Student: How does a binder cover a largely hydrophobic helical surface while accommodating the charged residues around it? The target is an ANTAR domain-containing protein from Actinomycetes.

Target: MSSVSTERLATIFVEAADTLVDEFDLLDFLHMLTDRAQSLVGAAAAGLMLADERGRLEFMAGSDENVRLVELFQLQNDQGPCLEAFRTGQSIVNVDLASASDRWPRFAPRAVEAGFRSVHAFPLRLRTQVIGALNIFGSATGGDFDAADIPIMQTLADIATIGLMQERAIRRSEALTEQLQGALNSRIIIEQAKGAIAQVHGVGVDEAFRRIRAYARNNNRRLTEVAELIVTDLAALPGLMKP

Starting minibinder: SILSFIITLRVAGEIILNGKELAPEDEAELRRDPEAGRQVREFRKAIKDKSAEEAIVELMEKLKRYLEEVQ

Predicted structure:
């Protein structure tokens, strides 16, 4: 029988769903998950790492400062349960840290010094890729996972994966919005340049635009770049000063 | 979509916490999202046949596969 409360897990589901909407903040979401993972199983601490765009693990969230320092030590020494779960795609369950020095010669003693006695690591999977890992640390009083609890902890790792997917979706939307605003700003600058050239040379705006376009083409420069210089430093474009 | 996942996750949690009858707003939300509606119906069926823990694990696997297909 699982030691994990079904009601607590369901509460985490509702809380996670509410956090994934409106004003989503990935780091706040992941901190909530590590706090809930710790309390759900009565662990000493929980930590979560995600791979960056280059595939390197970064510490993202932890239930306290002690676990943060242990996780950073894991990264500094390139060994430990998070890295192993990340690299192999296999969960690590119920490893006794006091007996793990052959496996993790630097990490295991450091984790024991921090007060941890057991460790579990669950990979965060997206399609065929592992994109991070969730670590759960036990003390001598915190005990080991029940076998029935392992799939449940993997569910929490999967929720973290969905948070990353939401973050990526938001960033794509913001990039598109930024792109549209950039295009609108460029059009404004071009209209300003047309007015400036029209005034300097006493010509209509259509003739001014033809001159700006001709200058950009003849000098192998982008129209928007030339327009920006016209507005900010017309003296830098002496070919346009001539009638 | 990610929205379908979020709706399904929240409603599944509410089913476990508050019983199998949903608030009217949750039912309306499921009607507006056919994929979430389908997933919740399958979840309700699963909790009749297996433990809540098994049904939760199964639901998460299905939702993750769905999101991987639409990405």
């Amino acid at each position: 029988m699982s030691s994990v409360s079904t009601e607590r897990l369901a509460t985490i589901f509702v809380e996670a769903a509410d956090t994934l909407v409106d004003e989503f903040d990935l780091l706040d979401f992941l901190h909530m998950l590590t706090d809930r993972a710790q309390s759900l199983v009565g662990a000493a601490a929980a930590g979560l790492m995600l791979a960056d765009e280059r595939g390197r693990l970064e510490f993202m969230a932890g239930s306290d400062e002690n676990v943060r320092l242990v996780e950073l030590f894991q990264l500094q020494n390139d060994q430990g349960p998070c890295l192993e779960a990340f690299r192999t795609g296999q969960s690590i369950v119920n490893v006794d840290l006091a007996s793990a020095s052959d496996r993790w010669p630097r990490f295991a003693p450091r984790a024991v010094e921090a007060g941890f006695r057991s460790v579990h690591a669950f990979p965060l999977r997206l399609r065929t890729q592992v994109i991070g890992a969730l670590n759960i640390f036990g003390s001598a009083t915190g005990g080991d996972f029940d076998a029935a609890d392992i799939p449940i902890m993997q569910t929490l790792a999967d929720i973290a994966t969905i948070g990353l997917m939401q973050e990526r979706a938001i960033r794509r939307s913001e990039a598109l919005t930024e792109q549209l605003q950039g295009a609108l700003n460029s059009r404004i600058i071009i209209e300003q340049a047309k007015g400036a050239i029209a005034q300097v040379h006493g010509v209509g705006v259509d003739e001014a635009f033809r001159r700006i376009r001709a200058y950009a083409r003849n000098n192998n420069r982008r129209l928007t770049e030339v327009a920006e210089l016209i507005v900010t430093d017309l003296a830098a474009l002496p070919g346009l000063m001539k009638p | 979509s990610i929205l379908s996942f979020i709706i399904t996750l929240r409603v599944a949690g509410e089913i476990i916490l508050n019983g199998k009858e949903l608030a009217p707003e949750d039912e309306a939300e499921l009607r507006r999202d056919p994929e979430a509606g389908r997933q919740v119906r399958e979840f309700r069926k699963a909790i009749k046949d297996k433990s809540a823990e098994e049904a939760i694990v199964e639901l998460m696997e299905k939702l993750k596969r769905y999101l991987e297909e639409v990405q």

Tutor: It needs to match both shape and charge, here using its first and fourth helices. All structures and outcomes we discuss are computed, with no experiment behind them.

Student: What do I2V and L3R do in binder helix 1?

Tutor: Predicted affinity rises sharply, and both are kept. Val2 lies against target Ile162 and Met165, where Ile2 met Met165 and Gln166. Binder Ile6 trades target Val21 for Ile162 and Gln166. Position 3 has no steady contact either way, but neither replacement can take sole credit.

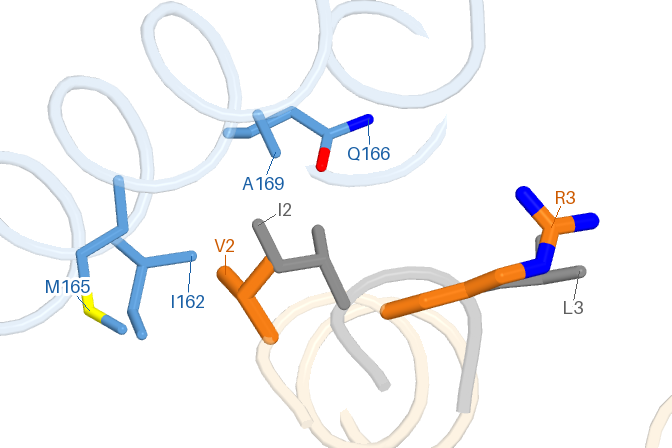
I2V and L3R near target Ile162, Met165 and Gln166, with old side chains gray, new ones orange and target residues blue. The close-ups each come from a single predicted structure, whose polar contacts are dashed; the description keeps to bonds found in a majority of the models.

Student: What about E14K, further along that helix?

Tutor: It is expected to help, and joins the best design so far. Lys14 only grazes target Val14, which Glu14 rested against, while binder Arg10 gains a hydrogen bond to the backbone of target Ala17. Positive charge may suit the neighborhood of target Asp18.

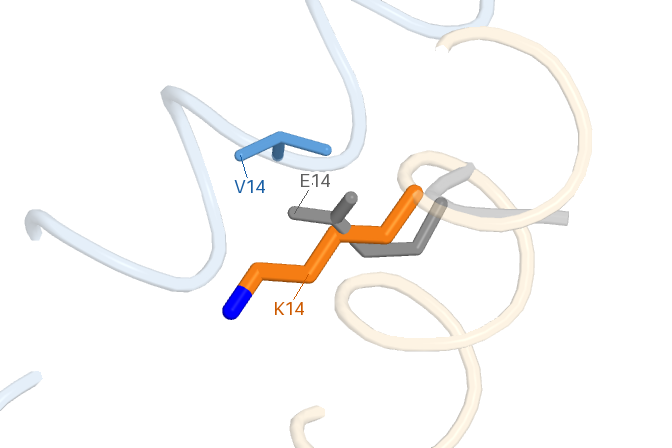
E14K beside target Val14.

Student: And R10K with the loop replacement E21K?

Tutor: Predicted affinity holds about level, so neither is kept. Lys10 still touches target Ala17 but lacks arginine's hydrogen bond to it and salt bridge to target Asp18. Position 21 stays off the interface. New contacts elsewhere may compensate.

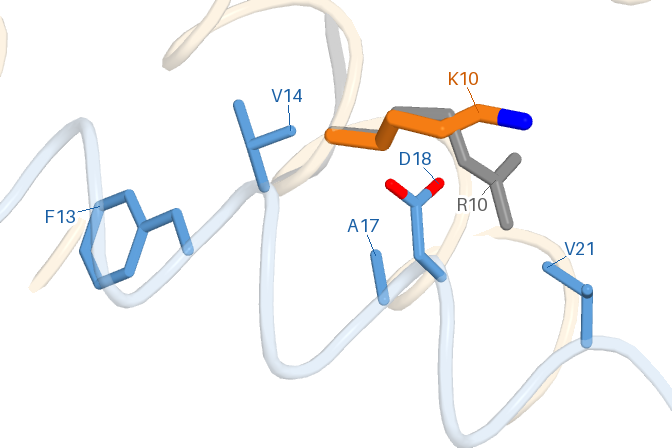
R10K near target Ala17 and Asp18.

Student: How does a candidate with I6R and E68R fare?

Tutor: It is a far poorer predicted binder, with no reliable placement on the target. Binder Ile6 sat among target Ala17, Leu20, Ile162 and Gln166, whereas binder Glu68 only brushed target Arg127. Burying a charge at position 6 is a plausible cause, though not isolated.

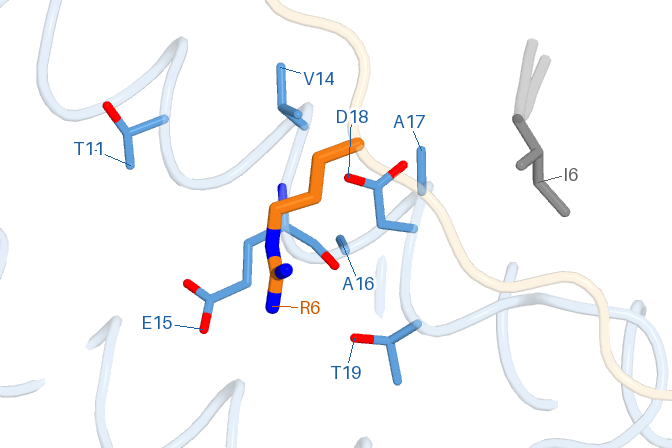
I6R laid onto the earlier pose, near target Val14, Ala17 and Asp18.

Student: What happens with L67F alone, in helix 4?

Tutor: Predicted affinity falls steeply. Leu67 fitted against target Asp158, Thr161 and Ile162, with a hydrogen bond between its backbone and that of target Arg127. Phe67 meets target Met165 instead, and the binder shifts. The ring probably cannot fit leucine's space.

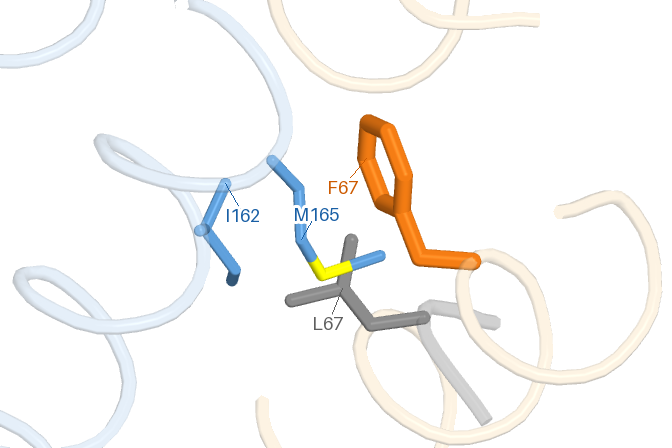
L67F near target Ile162 and Met165, with the old binder laid onto the new pose.

Student: And L17M in helix 1 with V70Q in the tail?

Tutor: They are expected to hurt badly. Met17 keeps target Ala10 but exchanges Glu7 and Thr11 for Val14. Gln70 retains valine's target partners, Leu126, Arg127 and Met165. These contacts hardly explain so large a drop.

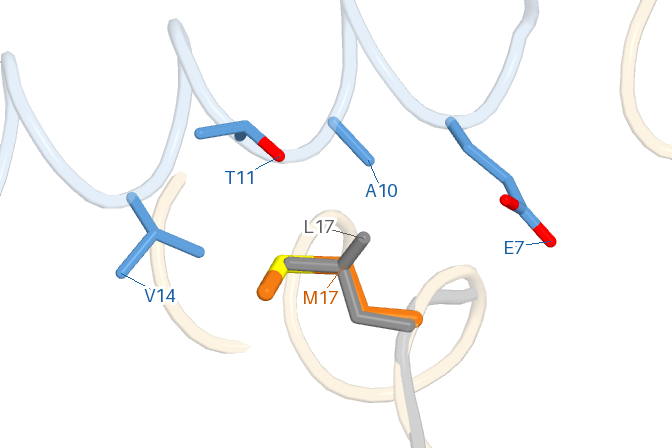
L17M among target Glu7, Ala10, Thr11 and Val14.

Student: What of E53P and E69K, both in helix 4?

Tutor: Predicted affinity drops sharply, and no dependable binding arrangement emerges. The glutamates only skimmed target Thr6 and Arg127, respectively. Proline might disturb the helix, or lysine might repel that arginine.

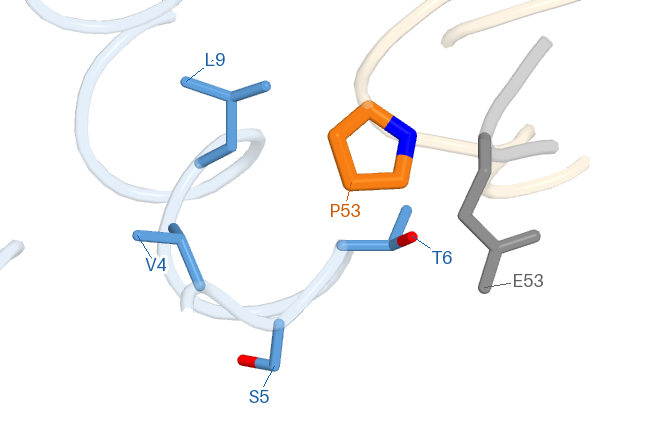
E53P near target Thr6 and Leu9.

Student: Suppose R10K comes with K45E, in helix 3?

Tutor: This is a better predicted binder and becomes the best design so far. Lys10 loses arginine's hydrogen bond to target Ala17, but here keeps the salt bridge to target Asp18 and also rests against it. Binder Phe5 gains target Ile162, and binder Ile6 regains target Val21. Position 45 makes no steady contact, so any contribution from it is presumably indirect.

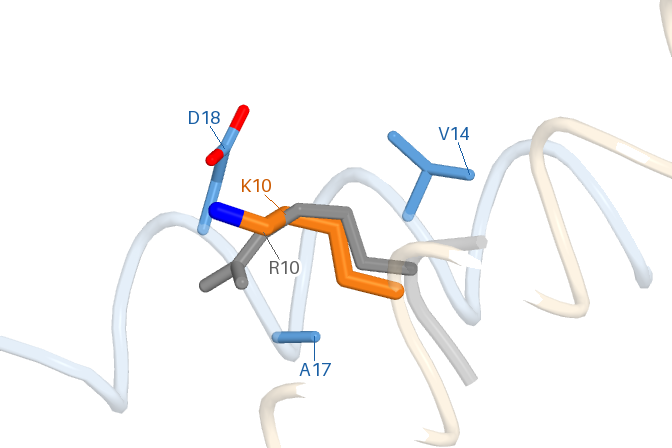
R10K beside target Val14, Ala17 and Asp18.

Student: From there, what do I6V and K10E do?

Tutor: Predicted affinity falls a long way. The shorter Val6 keeps target Ala17 and Leu20 but loses Val21, Ile162 and Gln166. Glu10 puts a negative charge beside target Asp18, replacing a salt bridge. Both lost packing and repulsion could contribute.

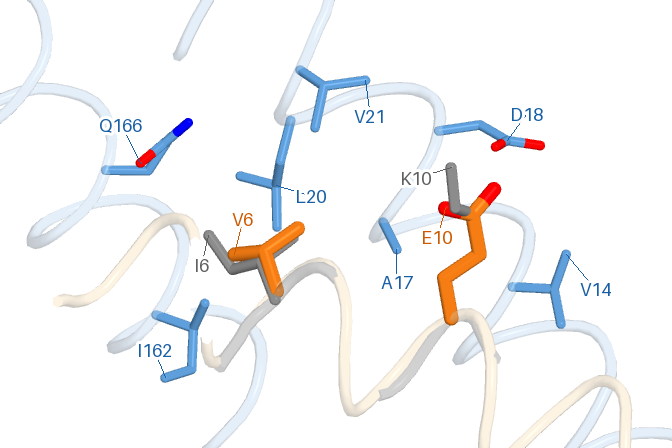
I6V and K10E near target Ala17, Asp18, Leu20 and Ile162.

Student: How about E21K with I56M, in helix 4?

Tutor: Predicted binding is essentially unchanged, and neither carries forward. Like isoleucine, Met56 touches target Met1, Thr6, Leu9, Ala10 and Phe13, suggesting that this patch accepts a flexible hydrophobic substitute. Position 21 again has no steady partner.

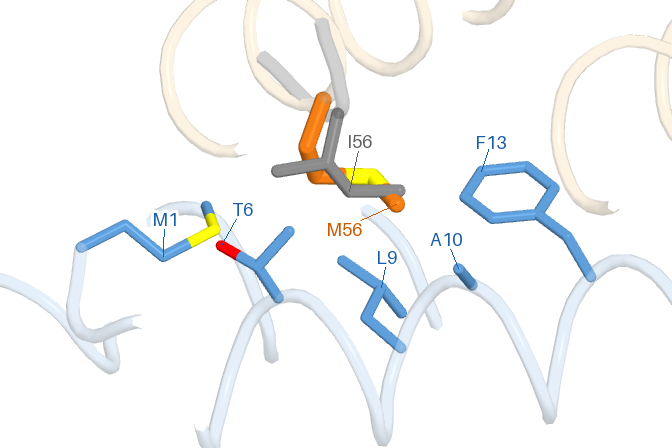
I56M among target Met1, Thr6, Leu9, Ala10 and Phe13.

Student: And Y66D with Q71N, near the binder's end?

Tutor: That candidate is a much poorer predicted binder. Asp66 gives up tyrosine's packing against target Ile162 and Met165, and Asn71 loses the backbone hydrogen bond to target Arg127. A short, charged side chain seems ill suited to that hydrophobic patch, though the two effects are not separated.

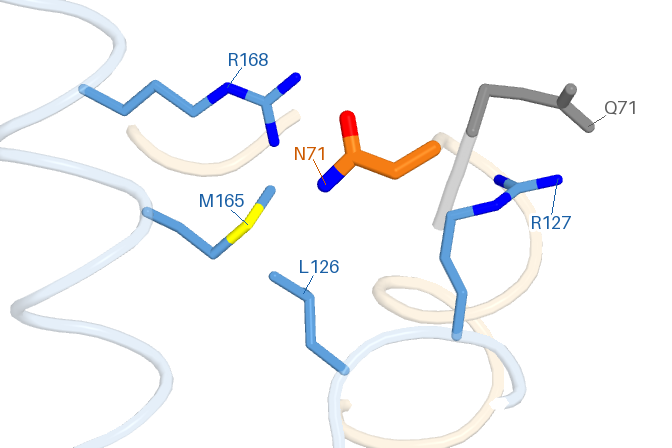
Q71N near target Leu126, Arg127 and Met165.

Student: What do L59Y and L67W do in helix 4?

Tutor: They are expected to hurt greatly. Tyr59 loses leucine's contact with target Phe13. Trp67 abandons leucine's partners for target Met165, and the binder moves. The resemblance to L67F suggests crowding at position 67.

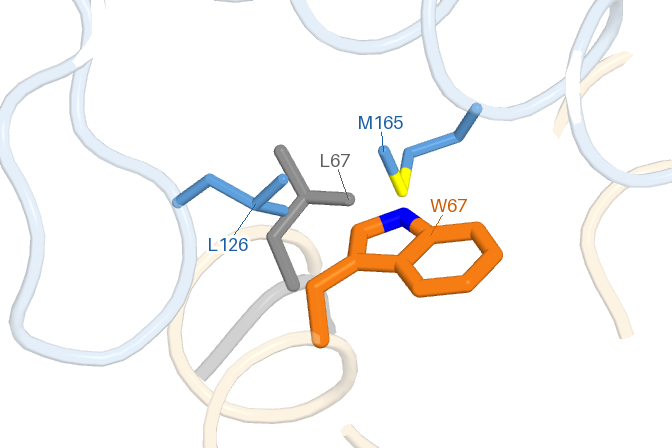
L67W near target Leu126 and Met165, with the old binder overlaid on the new pose.

Student: What about I7V in helix 1 with E53G?

Tutor: Predicted affinity falls markedly. Val7 loses a faint contact with target Val21. Glu53 leaned on target Ser3, while glycine merely grazes target Thr6 and Ile152. Those losses look small, so glycine may also be loosening helix 4.

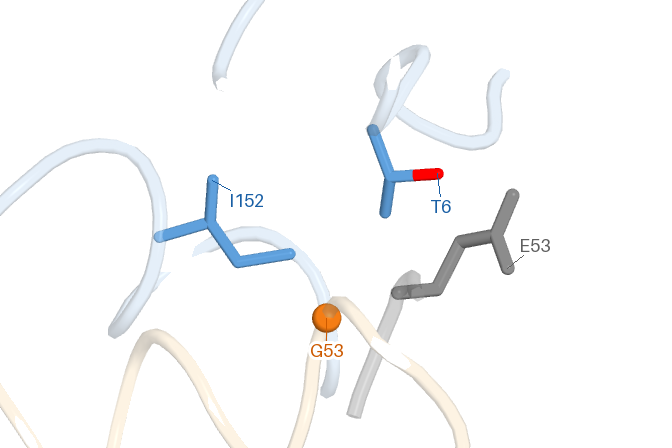
E53G near target Thr6 and Ile152, with the old binder laid onto the new pose.

Student: And I56M with M60F, one helical turn apart?

Tutor: The result is a poorer predicted binder. Met56 loses target Met1. Phe60 keeps target Pro151, Ile152 and Thr155 but swaps Met1 and Leu9 for Phe13. Since I56M was tolerated in another pairing, suspicion falls on the rigid ring or the combination.

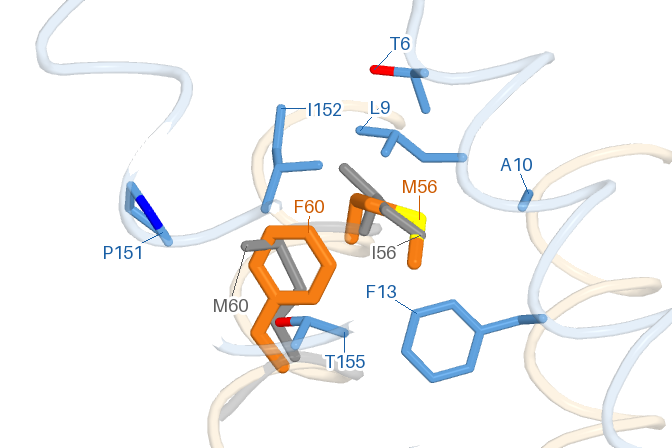
M60F and I56M near target Leu9, Phe13, Ile152 and Thr155.

Student: What if I56M accompanies L9Y, in helix 1?

Tutor: A large fall in predicted affinity follows. Binder Tyr9 keeps leucine's contact with target Phe13 and adds Ile159, but the binder repositions, and its residues 56 and 60 both lose target Met1. The larger, more polar tyrosine may pry this region apart.

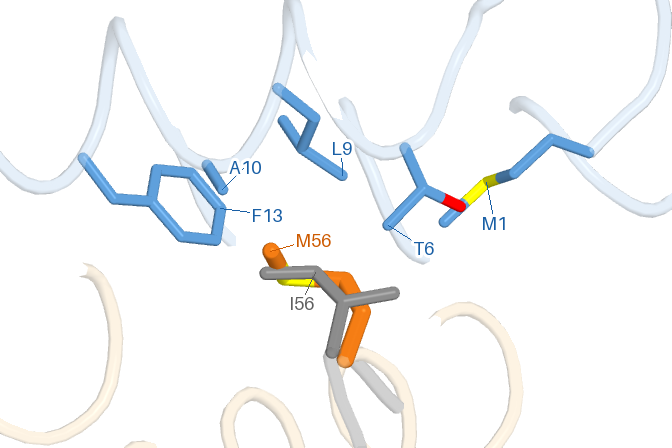
I56M beside target Met1, Leu9 and Phe13.

Student: How do F5H and Y66F fare?

Tutor: Together they are expected to hurt severely. Binder Phe5 and Tyr66 both covered target Ile162, with tyrosine also reaching target Met165. Neither new residue holds a steady contact. Histidine's polarity, the missing hydroxyl or both may matter.

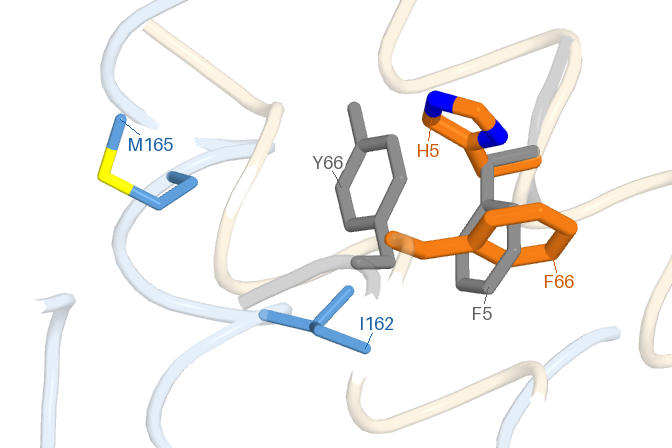
Y66F and F5H near target Ile162 and Met165.

Student: Which candidate comes out best overall?

Tutor: The one carrying I2V, L3R, R10K, E14K and K45E, a far better predicted binder than the start. In its confidently modelled interface, binder Arg3 also forms a salt bridge with target Asp22 and a hydrogen bond to the backbone of target Val21.

Final sequence: SVRSFIITLKVAGKIILNGKELAPEDEAELRRDPEAGRQVREFREAIKDKSAEEAIVELMEKLKRYLEEVQ

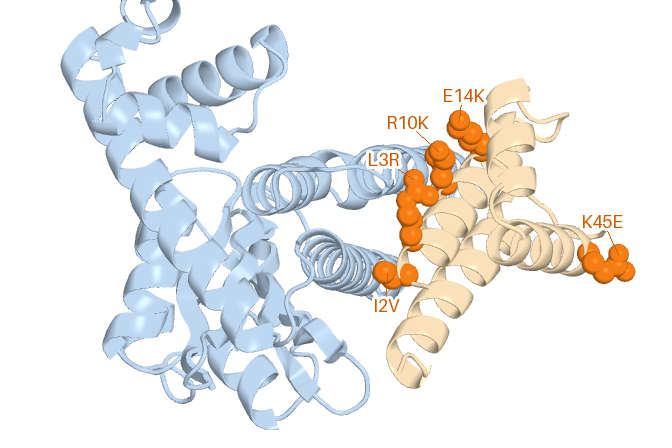
The final complex, with the target pale blue, the binder pale orange and side chains that differ from the start as orange spheres.

Student: So what does this target want from a binder?

Tutor: The predictions favor a closely fitted hydrophobic core. Binder Leu9, Ile56, Leu59 and Leu63 surround target Phe13, with binder Met60 alongside and binder Leu17 over target Ala10. Binder Phe5, Ile6, Tyr66 and Leu67 cover target Ile162. At the rim, they favor positive side chains at binder positions 3, 10 and 14, the first two facing target Asp22 and Asp18, and a tail making backbone hydrogen bonds with target Arg127.

They disfavor an aromatic ring at binder position 67 most clearly. With less certainty, because the replacements come in pairs, they also argue against shrinking or charging position 6, an acid at 10, bulky rings at 9 or 60, proline or glycine at 53, and disturbing the aromatic pair at 5 and 66.